Side-chain changes in an antibody Fv modelled against a tail assembly chaperone

The target was a tail assembly chaperone from Anaerofustis, or possibly one domain of it: MLEINGKTYELKYTVGRIRMIEDTLGISLMATMVNANGMLSTSQLCNFIAFGLKENGKDYVDFNEGIKIADELLEKKGYANITTTVIEAIQRDCPFFFQAD

The starting Fv, with its heavy (HC) and light (LC) chains each numbered sequentially, was: VH: EVQLQESGPSLVKPSQTLSLTCSVTGDSLSRFLWSWIRKFPGNKLEYMGYIFYNGSTNYHPSLKSRISITRDTSKNQYYLQLNSVTTEDTATYYCASRIPPVWGAGTTVTVSS VL: DIVLTQSPATLSVTPGDSVSLSCRASQSVSNWLHWYQQKSHESPRLLIKYASESLSGIPSRFSGSGSGTDFTLSINSVETEDFGMYFCQQSDNFPYTFGGGTKLEIK

Predicted starting complex, target first:
């Protein structure tokens, strides 16, 4: 659980949320994560945050609110910290992206 | 599960460069961030800095002039170089992954004549 | 830099006692504070992340609370294997910093 502006959130990536990210960005999450020599662009990272933020005890945040929170997180915590937090949450929720044979 | 193992000399002379290697298994350096943390005699811990998977680095301000963290992704290893060491750099050095960190085993380095 | 002050410096207890360890930050770190245990001759082990989040493989007798500047690590019914050093660490702002530690020792 992450505290942001006095409210508590979790990053949660269900299959449905992953499809929303892929449809919105026109990307494959698997291809993006496998090619992670590339950084997530600022836009990609903010969308991962916006679609993944779930307020504790409530539903997912509205997209516009999620983008505002994402911008603030990047400014306050830094790109490296927040990217690591997002990837770790995706790895937890969608482990098949990270298990190579 | 990620495993990190430090290697390098246990004794370094003052004014020399301390060079350590972290060998990583169970995860790829192409993801997350990878750091060096040291523990001084007396149990004081210092987060020295990190290398992010895109190759960018961030260093503790007190170390900026003499620290370098680099990597070799083909070997899945990353490195610490600390220049111009003094006896005050005597510590146990840990490599670590992510934030909050998962720690390696640690290696004790003594700086002495 | 954000200074983390841990108290007490040493805590002497009998196995079975319940204890609380304090960590106070010089400015708000929200809940971006983490707790580690370090036993003799071992590397630190993450016990609690984000002030109160439990981890798989960590005994349930360990719990964390707090937000902002005041944080507590609680150990219900201390066991002999729990003796060692405990550190708090903030990841709110770089440079990330650690508290000075609390030594948990047998009475």
């Amino acid at each position: 659980m992450l505290e942001i502006n006095g409210k508590t959130y979790e990053l949660k990536y269900t299959v449905g949320r992953i499809r929303m990210i892929e449809d919105t960005l026109g990307i494959s999450l698997m291809a993006t994560m496998v090619n992670a020599n590339g950084m997530l662009s600022t836009s990609q990272l903010c969308n991962f945050i916006a679609f993944g933020l779930k307020e504790n005890g409530k539903d997912y945040v509205d997209f516009n609110e999620g983008i505002k929170i994402a911008d603030e997180l990047l400014e306050k915590k830094g790109y490296a910290n927040i990217t690591t937090t997002v990837i770790e949450a995706i790895q937890r929720d969608c482990p098949f992206f990270f298990q190579a044979d | 599960e990620v495993q990190l193992q430090e290697s390098g000399p246990s004794l370094v002379k003052p004014s020399q460069t301390l060079s350590l290697t972290c060998s990583v298994t169970g995860d790829s350096l192409s993801r997350f961030l990878w750091s060096w943390i040291r523990k001084f005699p007396g149990n004081k811990l210092e987060y020295m800095g990190y290398i992010f998977y895109n190759g960018s680095t961030n260093y503790h301000p007190s170390l900026k002039s003499r620290i370098s963290i680099t990597r070799d992704t083909s070997k899945n290893q990353y490195y610490l170089q600390l220049n111009s060491v003094t006896t005050e750099d005597t510590a146990t050095y840990y490599c670590a992954s992510r934030i909050p960190p998962v720690w390696g085993a640690g290696t004790t380095v003594t700086v002495s004549s | 830099d954000i200074v983390l002050t841990q108290s007490p410096a040493t805590l002497s207890v009998t196995p079975g006692d319940s204890v609380s360890l304090s960590c106070r930050a010089s400015q708000s770190v929200s809940n971006w504070l983490h707790w580690y245990q370090q036993k003799s001759h071992e590397s630190p082990r993450l016990l609690i992340k984000y002030a109160s989040e439990s981890l798989s493989g960590i005994p349930s007798r360990f719990s964390g609370s707090g937000s902002g500047t005041d944080f507590t690590l609680s150990i219900n019914s201390v066991e002999t294997e729990d003796f060692g050093m405990y550190f708090c660490q903030q990841s709110d702002n770089f440079p990330y910093t650690f508290g000075g530690g609390t030594k948990l020792e047998i009475k």

All structures and binding outcomes were computed rather than measured.

The first trial changed HC Phe32 to Ser and HC Phe52 to Leu. The former ring had rested on target Thr84, Ile87 and Glu88, the latter on target Tyr79, Ala80 and Thr83. Relative to the starting design, the variant was predicted to bind far worse. It could not be placed reliably, perhaps because too much nonpolar surface had been removed, although neither change could be blamed alone.

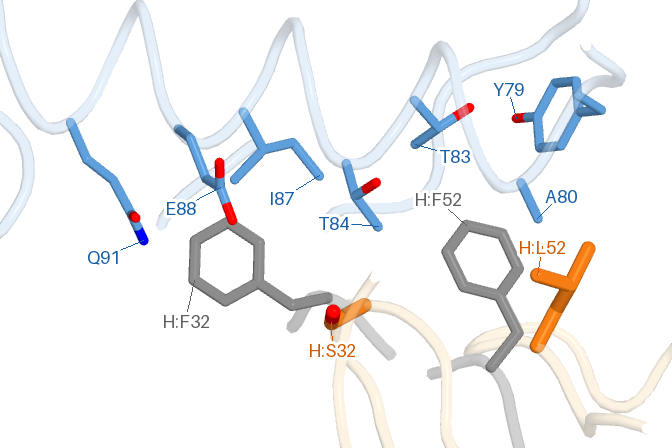
HC Phe32 to Ser and HC Phe52 to Leu near target Tyr79, Thr83 and Ile87, with old side chains gray, new ones orange and target residues blue. Only one of the repeated predictions is pictured each time, with dashes for its possible hydrogen bonds; the text follows the consensus of the predictions, so the two can differ.

The second trial changed LC Tyr50, which lay against target Leu2, to Gly. There was reason to expect weaker binding. No dependable arrangement of the complex emerged, and glycine presumably left the leucine uncovered.

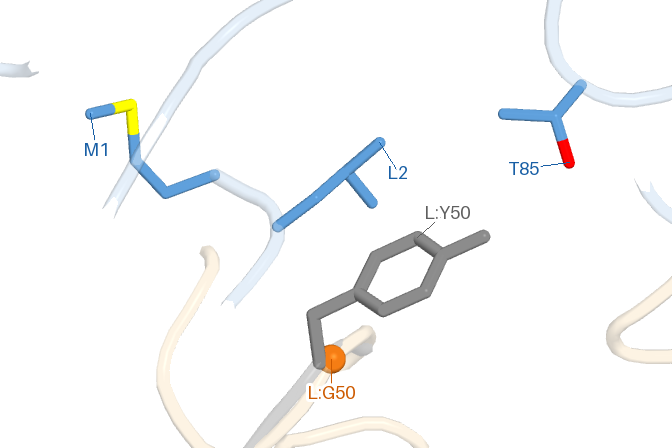
LC Tyr50 to Gly, laid onto the earlier design's pose, near target Met1, Leu2 and Thr85.

The third trial considered LC Ser30 to Asp, at a position touching target Glu3. Predicted affinity was raised, and this variant became the working design. The aspartate formed a salt bridge with target Lys77, which apparently outweighed its closeness to the like charge of Glu3.

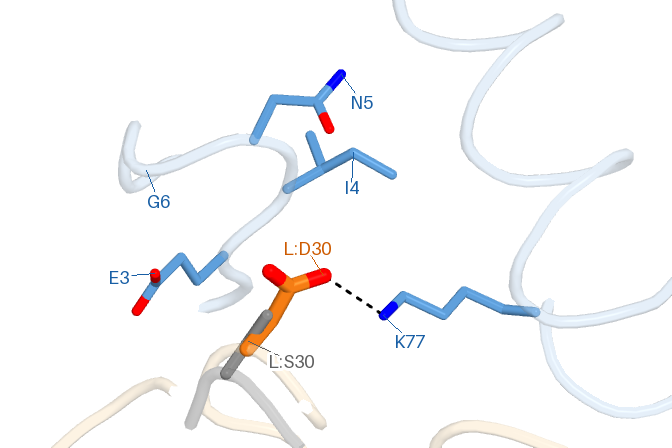
LC Ser30 to Asp near target Glu3 and Lys77.

Next came LC Asn31 to Tyr. The asparagine had hydrogen-bonded to the backbone of target Met1 and Glu3 and touched Leu2 and Glu3. In this binder, the change greatly reduced predicted binding. The complex was left uncertain, and a bulky ring probably could not reproduce the small amide's backbone bonds.

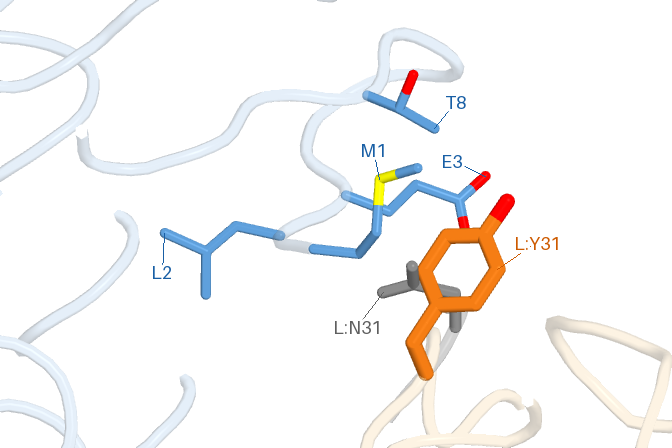
LC Asn31 to Tyr near target Met1, Leu2 and Glu3.

The fifth trial changed HC Phe52, then seated against target Met39, Tyr79, Ala80 and Thr83, to Trp. This binder was expected to bind far less avidly than the working design. Tryptophan kept all these neighbours except Met39, while LC Asp30 gained packing with target Ile4 and LC Asp92 with target Lys77. The larger ring may have fitted poorly, but the contacts did not explain so large a loss.

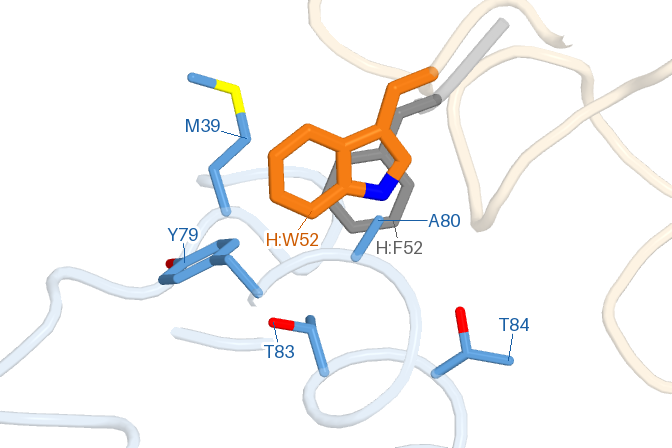
HC Phe52 to Trp near target Met39, Tyr79, Ala80 and Thr83.

The sixth trial changed LC Asn31, the partner of the target's Met1 and Glu3 backbone, to Ser. With this change, binding was predicted to be poorer. Serine still hydrogen-bonded to target Glu3 but lost Met1 and Leu2, suggesting that it was too short to span this segment.

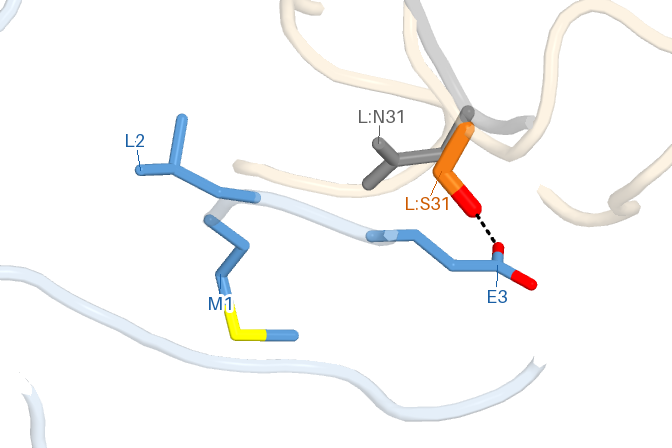
LC Asn31 to Ser near target Met1, Leu2 and Glu3.

LC Trp32 to Gly followed. The tryptophan had lain among target Leu2, Lys77, Asn81 and Ile82 and hydrogen-bonded to the Glu3 backbone. Relative to the working design, the variant was predicted to bind far worse. It had no convincing placement, probably because glycine could not replace a ring that linked the target's strand and helix.

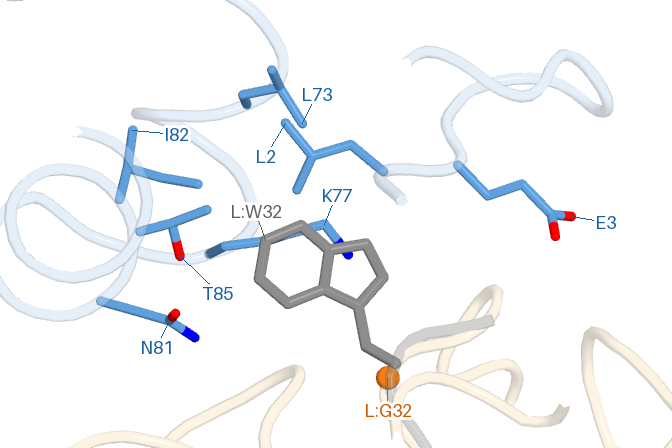
LC Trp32 to Gly near target Leu2, Lys77, Asn81 and Ile82.

The eighth trial changed HC Tyr53, which at this stage touched target Ile87, to Leu. There was reason to expect stronger binding, and the change joined the working design. Leucine lay against target Met39, while HC Arg98 gained a hydrogen bond to target Gln91 and HC Ile99 gained contact with target Asn81. An aliphatic side chain plausibly suited the methionine, though the adjustments elsewhere may also have contributed.

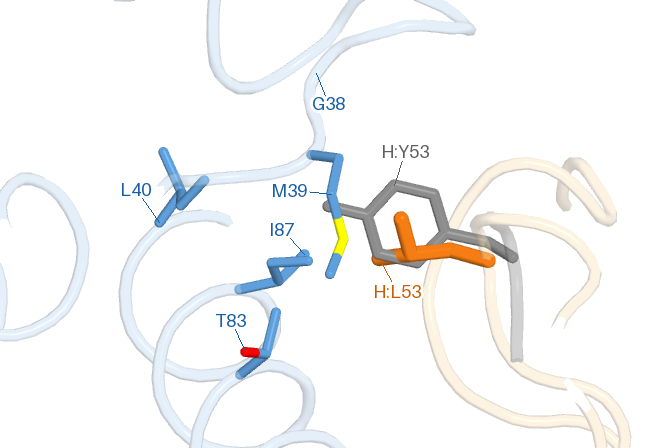
HC Tyr53 to Leu near target Met39, Thr83 and Ile87.

The ninth trial considered LC Asp30 to Ser, replacing the carboxylate that sat beside target Glu3 and paired with Lys77. Predicted affinity was sharply lowered, so the aspartate stayed. Serine touched only target Glu3, which supported the inference that the salt bridge was worth the nearby repulsion.

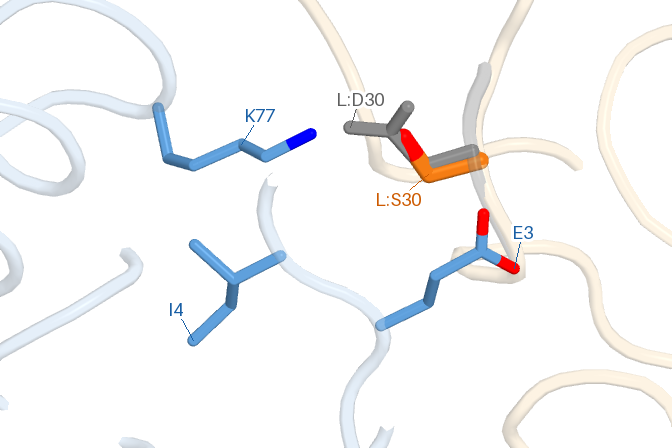
LC Asp30 to Ser near target Glu3, Ile4 and Lys77.

The tenth trial changed LC Tyr96, which only grazed target Lys77 and Asn81, to Leu. In this binder, the change reduced modelled binding. Leucine made no consistent contact with the target. So little had been lost directly that the contacts did not account for the result.

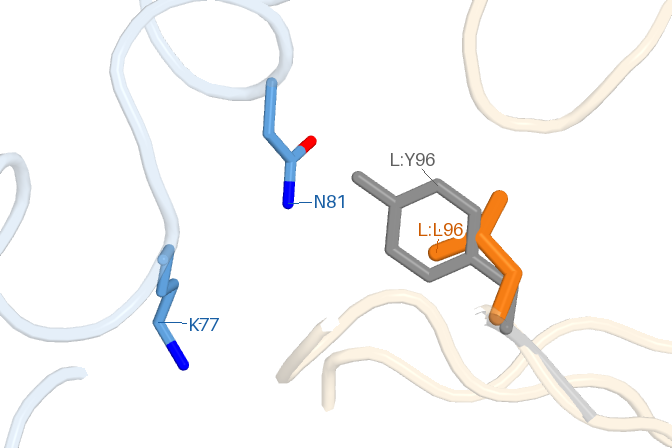
LC Tyr96 to Leu near target Lys77 and Asn81.

HC Tyr50, which rested on target Ala80, was then changed to Gly. This binder was expected to bind less avidly than the working design. Glycine had no lasting hold on the target, and HC Phe32, HC Phe52 and HC Leu53 lost target Glu88, Thr83 and Met39, respectively. HC Leu29 gained target Met33, Ile87 and Phe98, suggesting that the heavy chain had shifted without the ring's support.

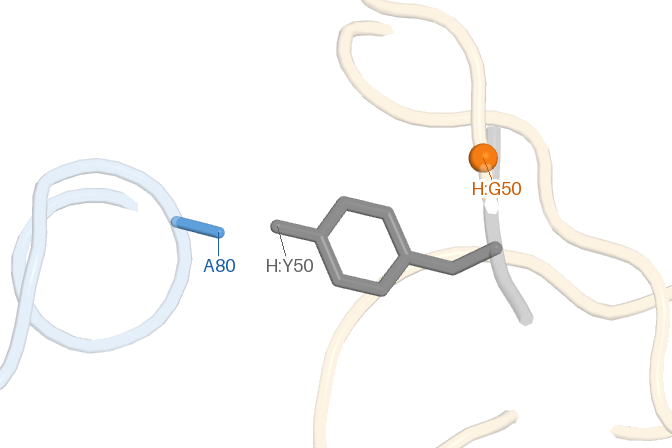
HC Tyr50 to Gly near target Ala80.

The twelfth trial changed HC Leu33, another neighbour of target Ala80, to Ser. With this change, binding was predicted to be much poorer. Serine merely brushed target Thr84. A small polar group was probably a poor substitute for leucine, whether in covering the alanine or in supporting nearby binder residues.

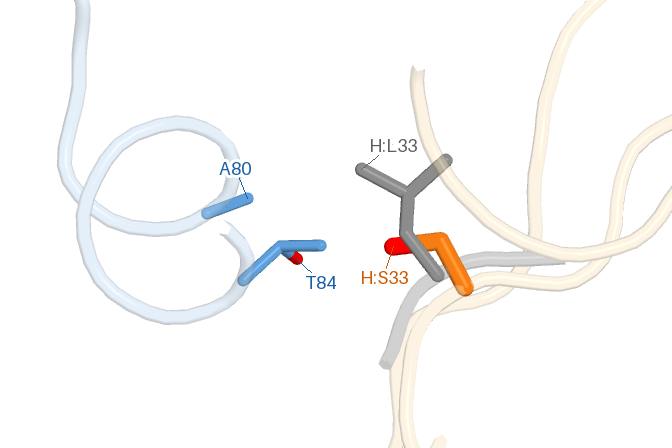
HC Leu33 to Ser near target Ala80 and Thr84.

The thirteenth trial combined HC Phe32 to Pro with HC Arg98 to Met. The phenylalanine had touched target Thr84, Ile87 and Glu88, and the arginine had formed a salt bridge with target Glu88 and a hydrogen bond with Gln91. Relative to the working design, the variant was predicted to bind better, and both changes were kept. Proline retained target Thr84 and Ile87, and methionine lay against Thr84 and Glu88. LC Lys49 now paired with target Glu88, while HC Leu33 lost target Ala80. Nonpolar packing with a replacement salt bridge may have suited this helix, but neither change could be credited separately.

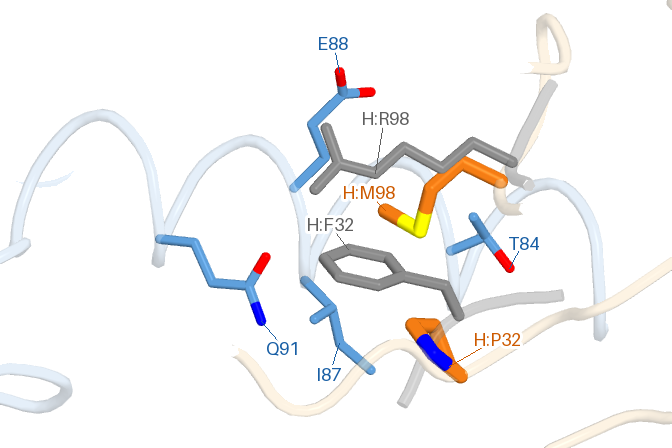
HC Phe32 to Pro and HC Arg98 to Met near target Thr84, Ile87, Glu88 and Gln91.

The fourteenth trial combined HC Phe52 to Met with LC Asp92 to Trp. The phenylalanine had covered target Met39, Tyr79, Ala80 and Thr83, and the aspartate had formed a salt bridge with target Lys77. There was reason to expect much weaker binding. No trustworthy placement resulted, and the lost ring, the lost charge or the added bulk could each have been responsible.

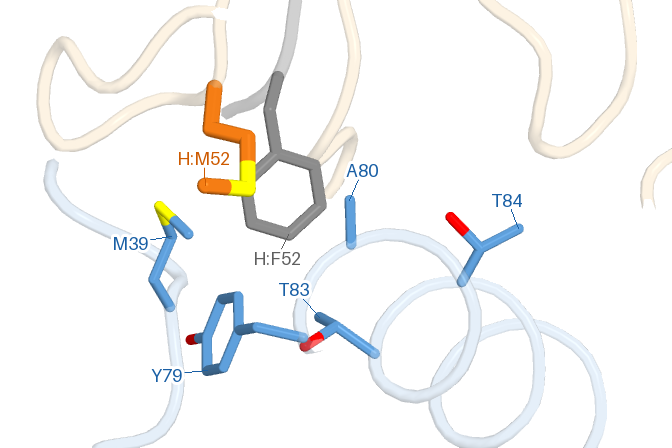
HC Phe52 to Met near target Met39, Tyr79, Ala80 and Thr83.

The fifteenth trial considered LC Lys49 to Tyr, at the framework position paired with target Glu88. Predicted affinity was greatly lowered, and the lysine was retained. The variant's orientation was unresolved. With HC Arg98 already gone, a neutral tyrosine probably left the glutamate without a positive partner.

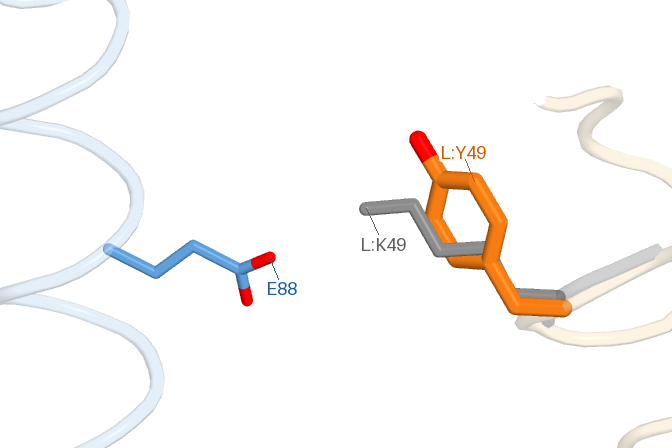
LC Lys49 to Tyr, laid onto the earlier design's pose, near target Glu88.

The best design came from the thirteenth trial and carried LC Ser30 to Asp, HC Tyr53 to Leu, HC Phe32 to Pro and HC Arg98 to Met. Its interface was confidently modelled, and it was predicted to bind far better than the start. Its sequence was: VH: EVQLQESGPSLVKPSQTLSLTCSVTGDSLSRPLWSWIRKFPGNKLEYMGYIFLNGSTNYHPSLKSRISITRDTSKNQYYLQLNSVTTEDTATYYCASMIPPVWGAGTTVTVSS VL: DIVLTQSPATLSVTPGDSVSLSCRASQSVDNWLHWYQQKSHESPRLLIKYASESLSGIPSRFSGSGSGTDFTLSINSVETEDFGMYFCQQSDNFPYTFGGGTKLEIK

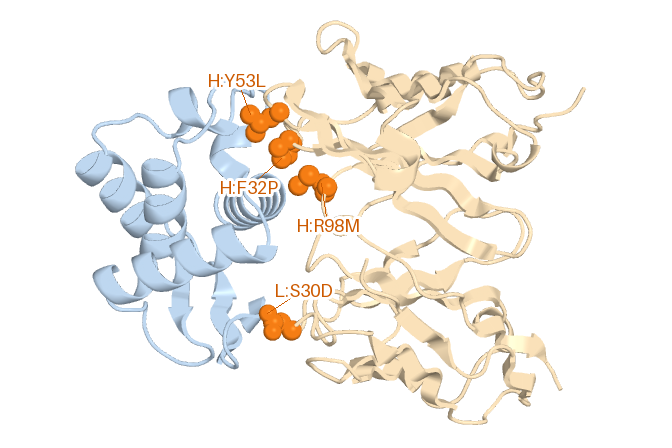
The whole final complex, with the target pale blue, the binder pale orange and side chains that differ from the start as orange spheres.

At the target's N-terminal segment, the predictions favored an amide at LC 31 for backbone hydrogen bonds and aromatic rings at LC 32 and LC 50 against Leu2. They also favored complementary charges, with aspartate at LC 30, and possibly LC 92, facing target Lys77, and lysine at LC 49 facing target Glu88 once HC 98 was neutral. Over target Met39 and the helix from Tyr79 to Glu88, they favored largely nonpolar packing from HC Tyr50, HC Phe52 and HC Leu53, with HC Leu33 retained and HC Pro32 and HC Met98 taken as a pair. They disfavored cutting contact rings back to glycine, putting serine at HC 33 or leucine at LC 96, and removing salt bridges without replacement. Fit appeared to matter more than bulk, since the predictions also went against tryptophan at HC 52 and against both a larger and a smaller side chain at LC 31.